Comparing nanobody variants against dephospho-CoA kinase

The target is a bacterial dephospho-CoA kinase: MSRILHVGLTGGIASGKSAVSQRLAEHGAIIIDADQLAREVVEVGTEGLAEVIAEFGQDVVGEDSSLDRTALGNVIFDDDDARGRLNAIIHPRVREAAARLRDAAPEGSVVVEDIPLLVETGQQDRFDVLVVVEAPEEERLRRMGEERGMDRSEAESRMSAQTTDRERAAAADVVLDNSGTLEELHAQTDRLWTELRTQIR

The starting binder is a nanobody, numbered sequentially along its chain: EVQLLESGGGEVQPGGSLRLSCAASGFTFDFYALSWYRQAPGKQREWVSVITSYGSTDYAESVKGRFTISRDNAKNTLYLQMSSLRAEDTAVYYCAKRRRRSRGGGYYWGQGTLVTVKP

Every structure and binding outcome here is computed rather than measured.

Problem: Does Arg101Lys, in the binder's CDR3 loop, cost any predicted binding?

Solution: No, predicted binding holds about level. Arg101 lies against target Asp125 and Arg126 and hydrogen bonds to the Asp125 backbone. Lysine bonds to the backbone of target Arg126 instead and reaches Phe127, so either long, positive side chain seems to suit this loop. The starting design remains the baseline.

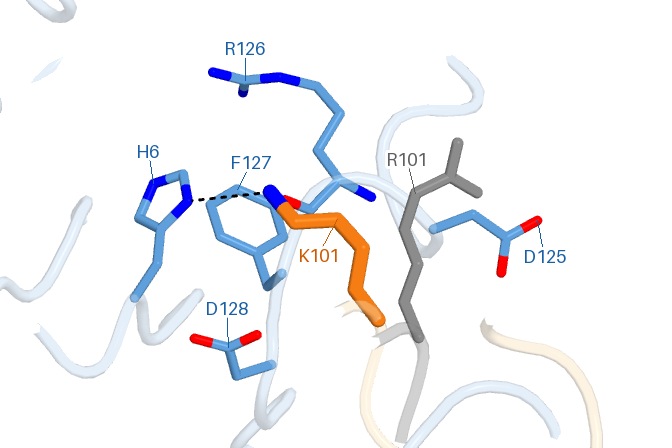
Arg101Lys beside target Asp125, Arg126 and Phe127, with the old side chain gray, the new one orange and target residues blue. Only one of the repeated predictions is pictured each time, with dashes for its possible hydrogen bonds; only those that persist from model to model count as bonds in the text.

Problem: Tyr32Lys, in CDR1, would impair predicted recognition of the target. True?

Solution: True, predicted recognition is far worse. Tyr32 rests against target Asp173, Val174 and Glu195 and hydrogen bonds to Glu195 and Gln199. Lysine might seem a match for these acidic neighbors, but the mutant cannot be placed reliably on the target. A flexible, charged chain probably cannot replace the broad ring and its hydroxyl. Tyr32 stays.

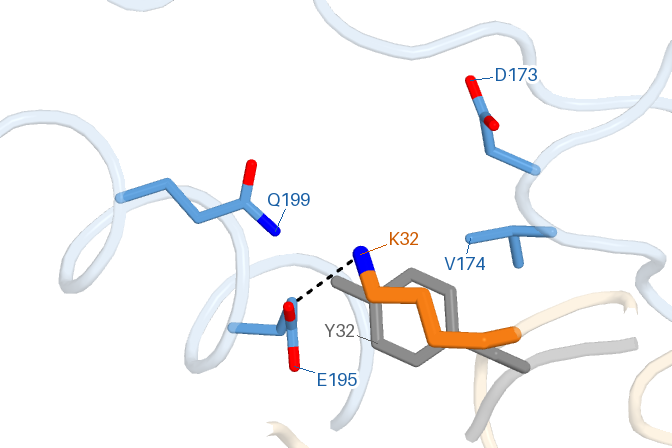
Tyr32Lys with target Asp173, Val174, Glu195 and Gln199.

Problem: True or false: the CDR2 mutant Tyr54Phe would outperform the baseline in predicted binding.

Solution: False, the two are expected to tie. Tyrosine contacts target Asp177 and Gln188, and phenylalanine keeps these while adding Val175 and Leu176. The hydroxyl appears dispensable, and the baseline is unchanged.

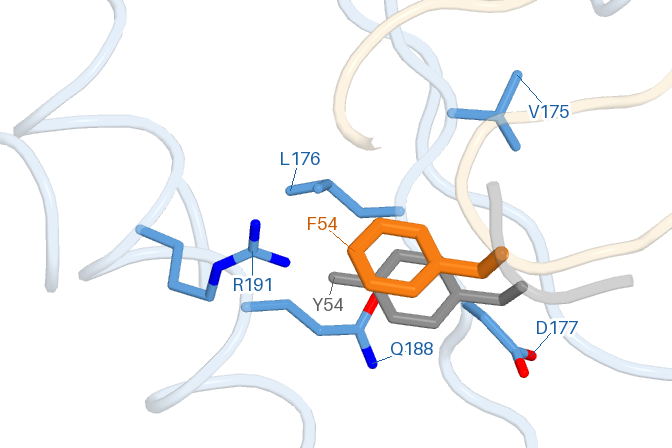
Tyr54Phe with target Val175, Leu176, Asp177 and Gln188.

Problem: Does Ala33Asn, in CDR1, weaken or strengthen the binder's modelled grip?

Solution: It strengthens the modelled grip. Ala33 hydrogen bonds backbone to backbone with target Asp173. Asparagine preserves that link, settles against Asp173 and adds bonds to the backbone of target Ala169 and Ala172, which a methyl side chain cannot make. Binder Arg98 also trades a bond to the backbone of target Ala170 for a salt bridge with Asp173. Either change may contribute, and Ala33Asn joins the baseline.

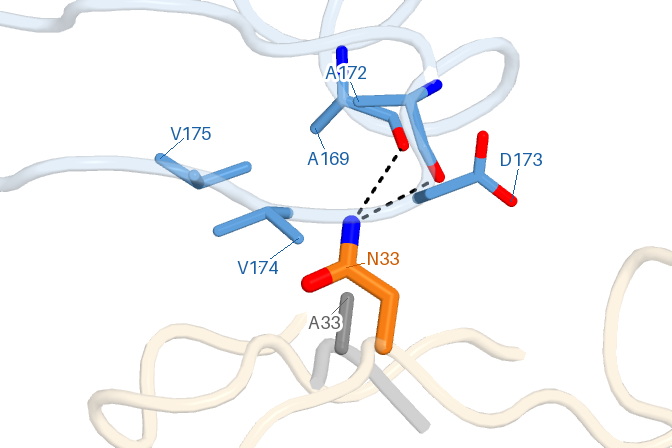
Ala33Asn with target Ala169, Ala172 and Asp173.

Problem: Does Arg103Asp, in CDR3, cost us anything in predicted binding?

Solution: No, it brings a large predicted gain. Arg103 holds a positive charge close to target Arg201, whereas aspartate forms a salt bridge with it. Turning repulsion into attraction is the likely benefit. Binder Arg100 also gains a salt bridge with target Asp128 and contact with Arg201. The baseline now carries Ala33Asn/Arg103Asp.

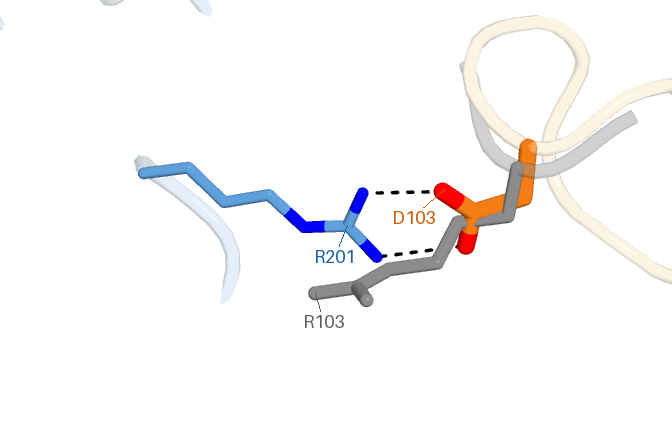
Arg103Asp with target Arg201.

Problem: Arg100Gln, in CDR3, would impair modelled recognition. True?

Solution: True, modelled recognition suffers greatly. Arg100 pairs with target Asp128, lies against Arg201 and bonds to the Gln199 backbone. Neutral glutamine still touches Asp128 and bonds to Gln199, but it cannot form the salt bridge. Binder Ser102 loses its hydrogen bond to target Asp128, and binder Asp103 its salt bridge with target Arg201, suggesting a disturbance that spreads along the loop. Arg100 stays.

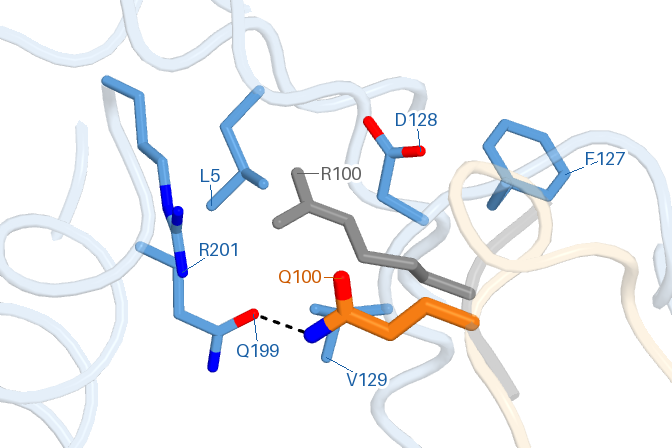
Arg100Gln with target Asp128, Gln199 and Arg201.

Problem: True or false: the CDR1 mutant Asp30Asn is expected to bind better than the baseline.

Solution: False, it is expected to bind worse. Asp30 makes a salt bridge with Arg191 on a target helix, while asparagine finds no lasting contact. The side chains are nearly the same size, which points to the charge as the useful feature. Asp30 is retained.

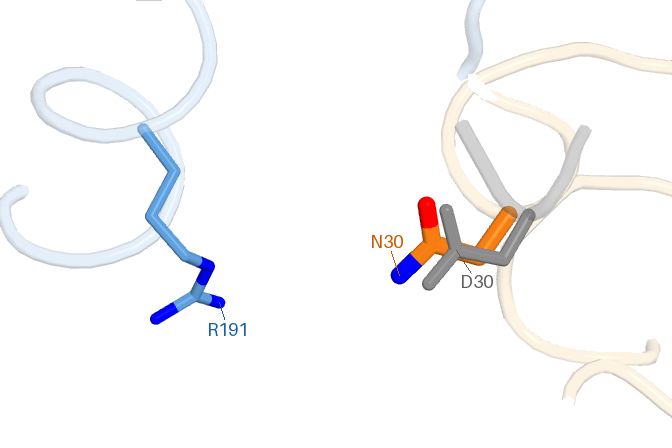
Asp30Asn with target Arg191.

Problem: Would Phe31Tyr, in CDR1, loosen or tighten the predicted grip?

Solution: It loosens the predicted grip considerably. Phe31 nestles among target Val174, Arg191, Leu192 and Glu195. Tyrosine keeps Arg191 and Glu195 and adds a hydrogen bond to the Arg191 backbone, but it loses the hydrophobic Val174 and Leu192. The hydroxyl probably keeps the ring from seating, at a cost the new bond cannot repay. The substitution is dropped.

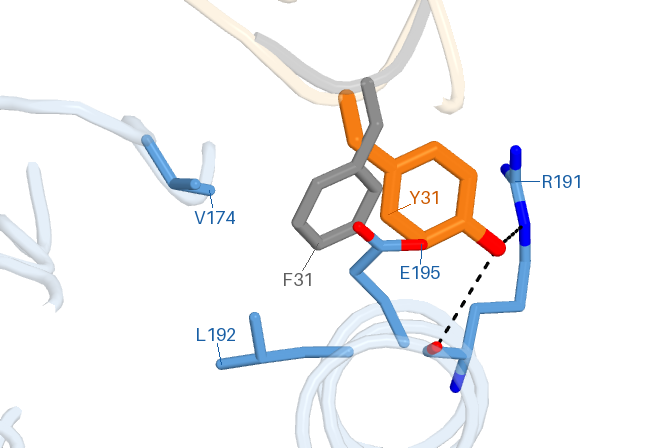
Phe31Tyr with target Val174, Arg191, Leu192 and Glu195.

Problem: Does Phe31Asn, at the same position, cost any predicted binding?

Solution: Yes, the predicted loss is large. The mutant has no dependable placement, so there are no new contacts to read. A small, polar amide presumably cannot cover target Val174 and Leu192 as the nonpolar ring does. Phe31 stays.

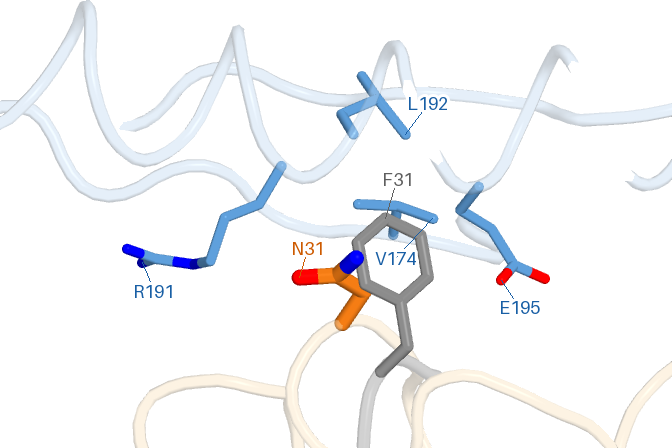
Phe31Asn with target Val174, Arg191, Leu192 and Glu195.

Problem: Arg98Glu, in CDR3, would harm predicted recognition of the target. True?

Solution: True, predicted recognition falls steeply. Arg98 forms salt bridges with target Asp125 and Asp173, bonds to the Ala171 backbone and lies along Ala171 through Asp173. The mutant's position on the target is uncertain, but glutamate would bring a negative charge to an acidic patch, making repulsion a plausible cause. The baseline keeps Arg98.

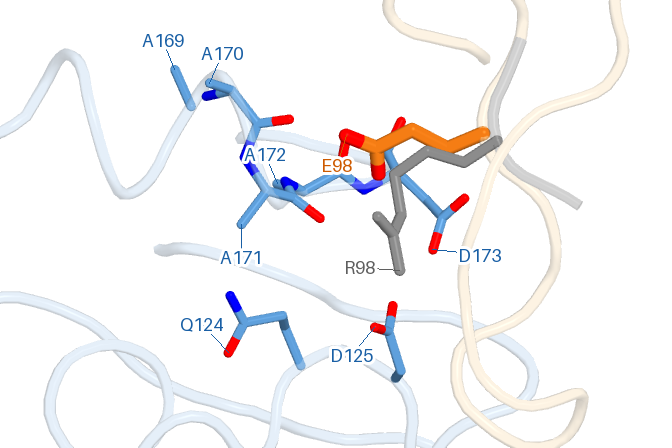
Arg98Glu, with the mutant overlaid on the baseline's pose, beside target Asp125, Ala171 and Asp173.

Problem: True or false: the CDR2 mutant Asp58Tyr would beat the baseline in computed binding.

Solution: True, computed binding improves. Asp58 touches target Arg166 and forms a salt bridge with it. Tyrosine gives up that charge pair but spreads across target Glu134, Asp165, Arg166 and Ala169, hydrogen bonding to Glu134. Binder Trp47 and Val50 gain contact with target Ala170 and Ala169 respectively, and binder Tyr32 bonds to target Gln199. The broader fit seems to outweigh the losses, which include the salt bridge from binder Arg100 to target Asp128. The baseline becomes Ala33Asn/Asp58Tyr/Arg103Asp.

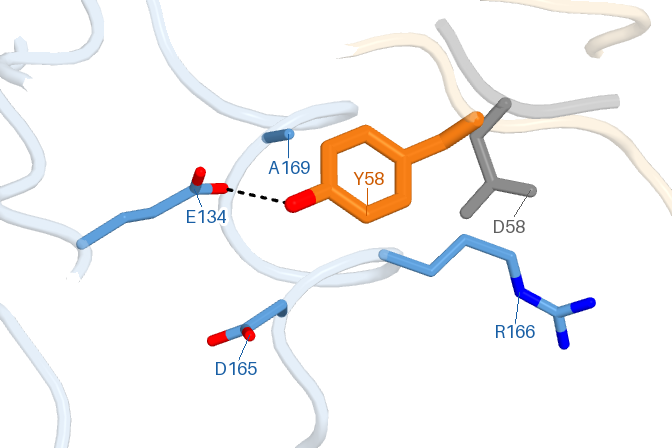
Asp58Tyr with target Glu134, Asp165, Arg166 and Ala169.

Problem: Does Arg100Gly, in CDR3, weaken or strengthen the modelled grip?

Solution: Neither, the modelled grip is essentially unchanged. Arg100 now touches target Asp128 and bonds to the Gln199 backbone, while glycine only grazes Phe127 and Asp128. This baseline already lacks the Asp128 salt bridge that Arg100Gln removed, so there may be less to lose. Because both the baseline and the replacement differ, the contrast with glutamine is not fully explained. Arg100 remains.

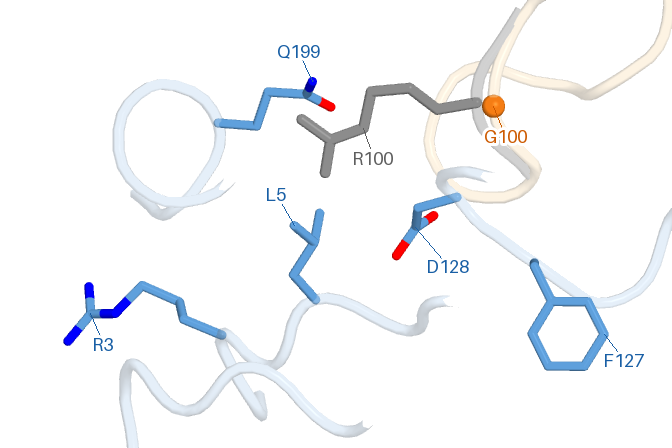
Arg100Gly with target Phe127, Asp128 and Gln199.

Problem: Is there a predicted binding cost to Asn33Asp, in CDR1?

Solution: No, predicted binding holds. In this baseline Asn33 bonds to the backbone of target Ala169, Ala172 and Val175, touches Asp173 and Val174, and pairs its own backbone with Asp173. Aspartate loses the bonds to Ala169 and Ala172 and keeps the rest, so those bonds appear inessential here. The baseline keeps Asn33.

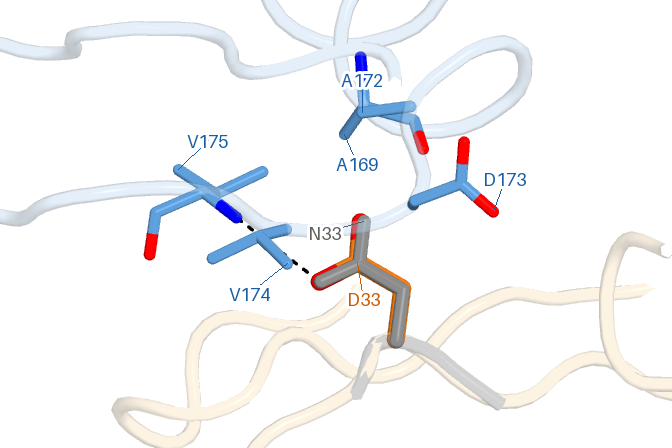
Asn33Asp with target Ala169, Ala172, Asp173 and Val175.

Problem: Asn33Val would impair predicted recognition. True?

Solution: Not true, predicted recognition stays steady. Valine makes none of asparagine's side-chain hydrogen bonds, but it fits against target Ala172 through Val175 and preserves the backbone bond with Asp173. Close packing can apparently stand in for the polar contacts. The baseline is unchanged.

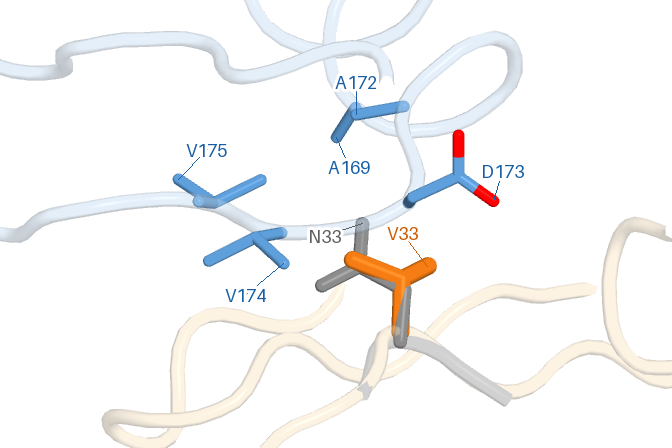
Asn33Val with target Ala172, Asp173, Val174 and Val175.

Problem: True or false: the Asn33Pro mutant would outperform the baseline in modelled binding.

Solution: False, it is predicted to underperform. Proline touches only target Asp173 and, having no backbone NH, loses the main-chain bond that alanine, asparagine, aspartate and valine all make. Neighboring binder Tyr32 also loses its packing against target Asp173 and Glu195. Disrupted backbone pairing is the likely cause, and Asn33 stays.

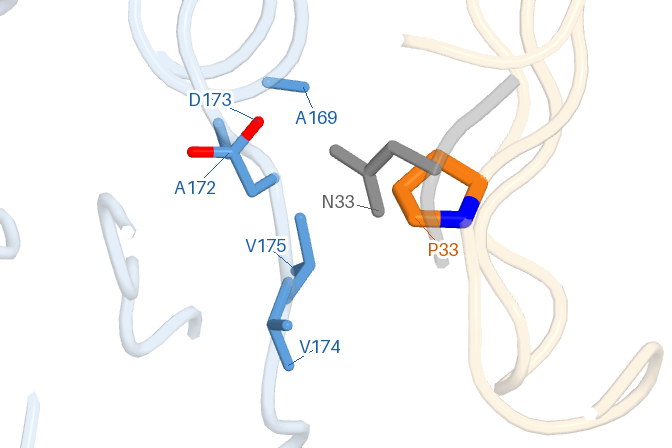
Asn33Pro with target Ala172, Asp173, Val174 and Val175.

Problem: Would Tyr54Leu, in CDR2, weaken or strengthen the predicted hold on the target?

Solution: Neither, the predicted hold is about the same. Tyr54 now spans target Val175, Leu176, Asp177 and Gln188, while the smaller leucine reaches only Asp177. Together with the phenylalanine result, this suggests that the extra coverage contributes little. Tyr54 remains.

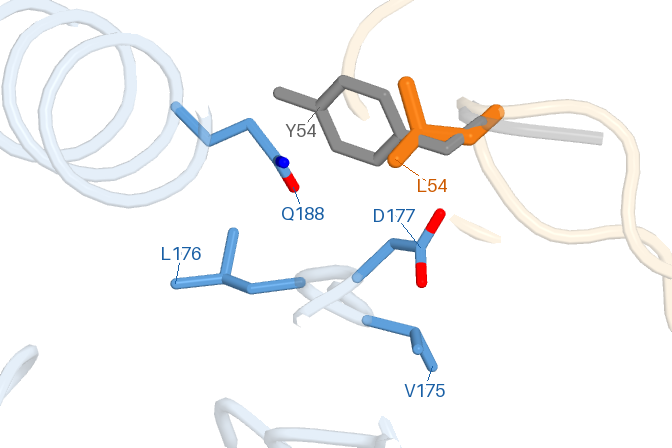
Tyr54Leu with target Val175, Leu176, Asp177 and Gln188.

Problem: Does Ser102Gly, in CDR3, cost us any computed binding?

Solution: No, computed binding holds. Serine hydrogen bonds to target Asp128 through both its side chain and its backbone. Glycine keeps the backbone bond, which seems sufficient. Binder Glu61 also loses its salt bridge with target Arg166, with no evident penalty. The baseline keeps Ser102.

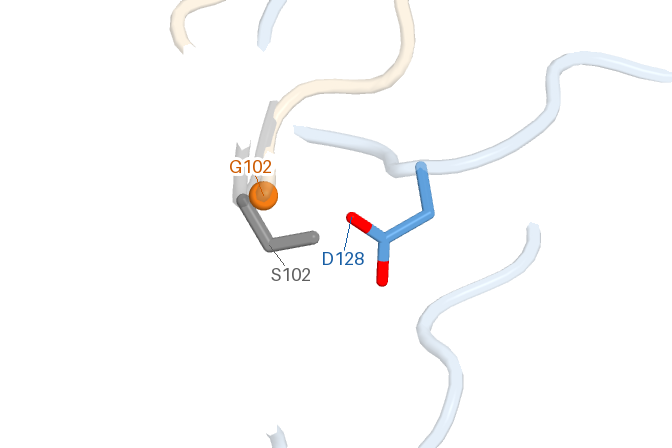
Ser102Gly with target Asp128.

The best design overall is Ala33Asn/Asp58Tyr/Arg103Asp, which has a confidently modelled interface and is predicted to bind far better than the start: EVQLLESGGGEVQPGGSLRLSCAASGFTFDFYNLSWYRQAPGKQREWVSVITSYGSTYYAESVKGRFTISRDNAKNTLYLQMSSLRAEDTAVYYCAKRRRRSDGGGYYWGQGTLVTVKP

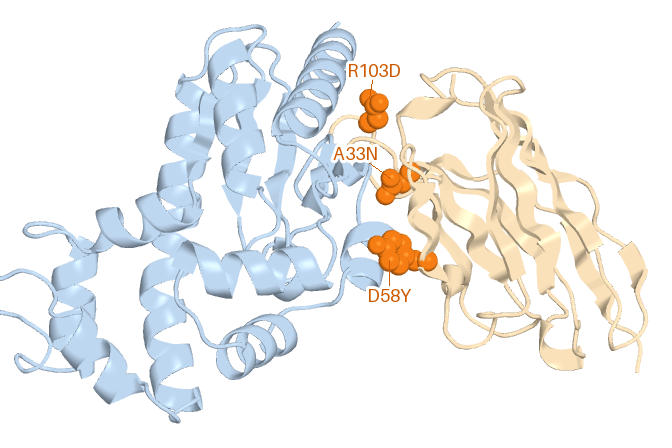
The whole final complex, with the target pale blue, the binder pale orange and the side chains of Ala33Asn/Asp58Tyr/Arg103Asp as orange spheres.

The predictions favor a binder whose CDR1 fits closely against the target's Val174 strand and the helix bearing Arg191 and Glu195. That means a negative charge at binder position 30 for target Arg191, phenylalanine at 31 for Val174 and Leu192, and tyrosine at 32 for Glu195 and Gln199. Binder position 33 needs a backbone able to pair with target Asp173. Asparagine improves on alanine there, and aspartate and valine match asparagine in the later baseline.

Elsewhere on the binder, they favor arginine at 98 between target Asp125 and Asp173, and tyrosine at 58 against the target's Arg166 helix. Aspartate is strongly preferred to arginine at binder position 103. Its salt bridge with target Arg201 is not among the final design's contacts, so removing the repulsion may matter more than forming the pair. Binder positions 54, 101 and 102 tolerate the substitutions tried, while 100 calls for care, accepting glycine in one baseline but not glutamine in another.

The predictions argue against giving the binder a neutral amide at 30, a polar group at 31, lysine at 32, proline at 33, a negative charge at 98 or a positive charge at 103.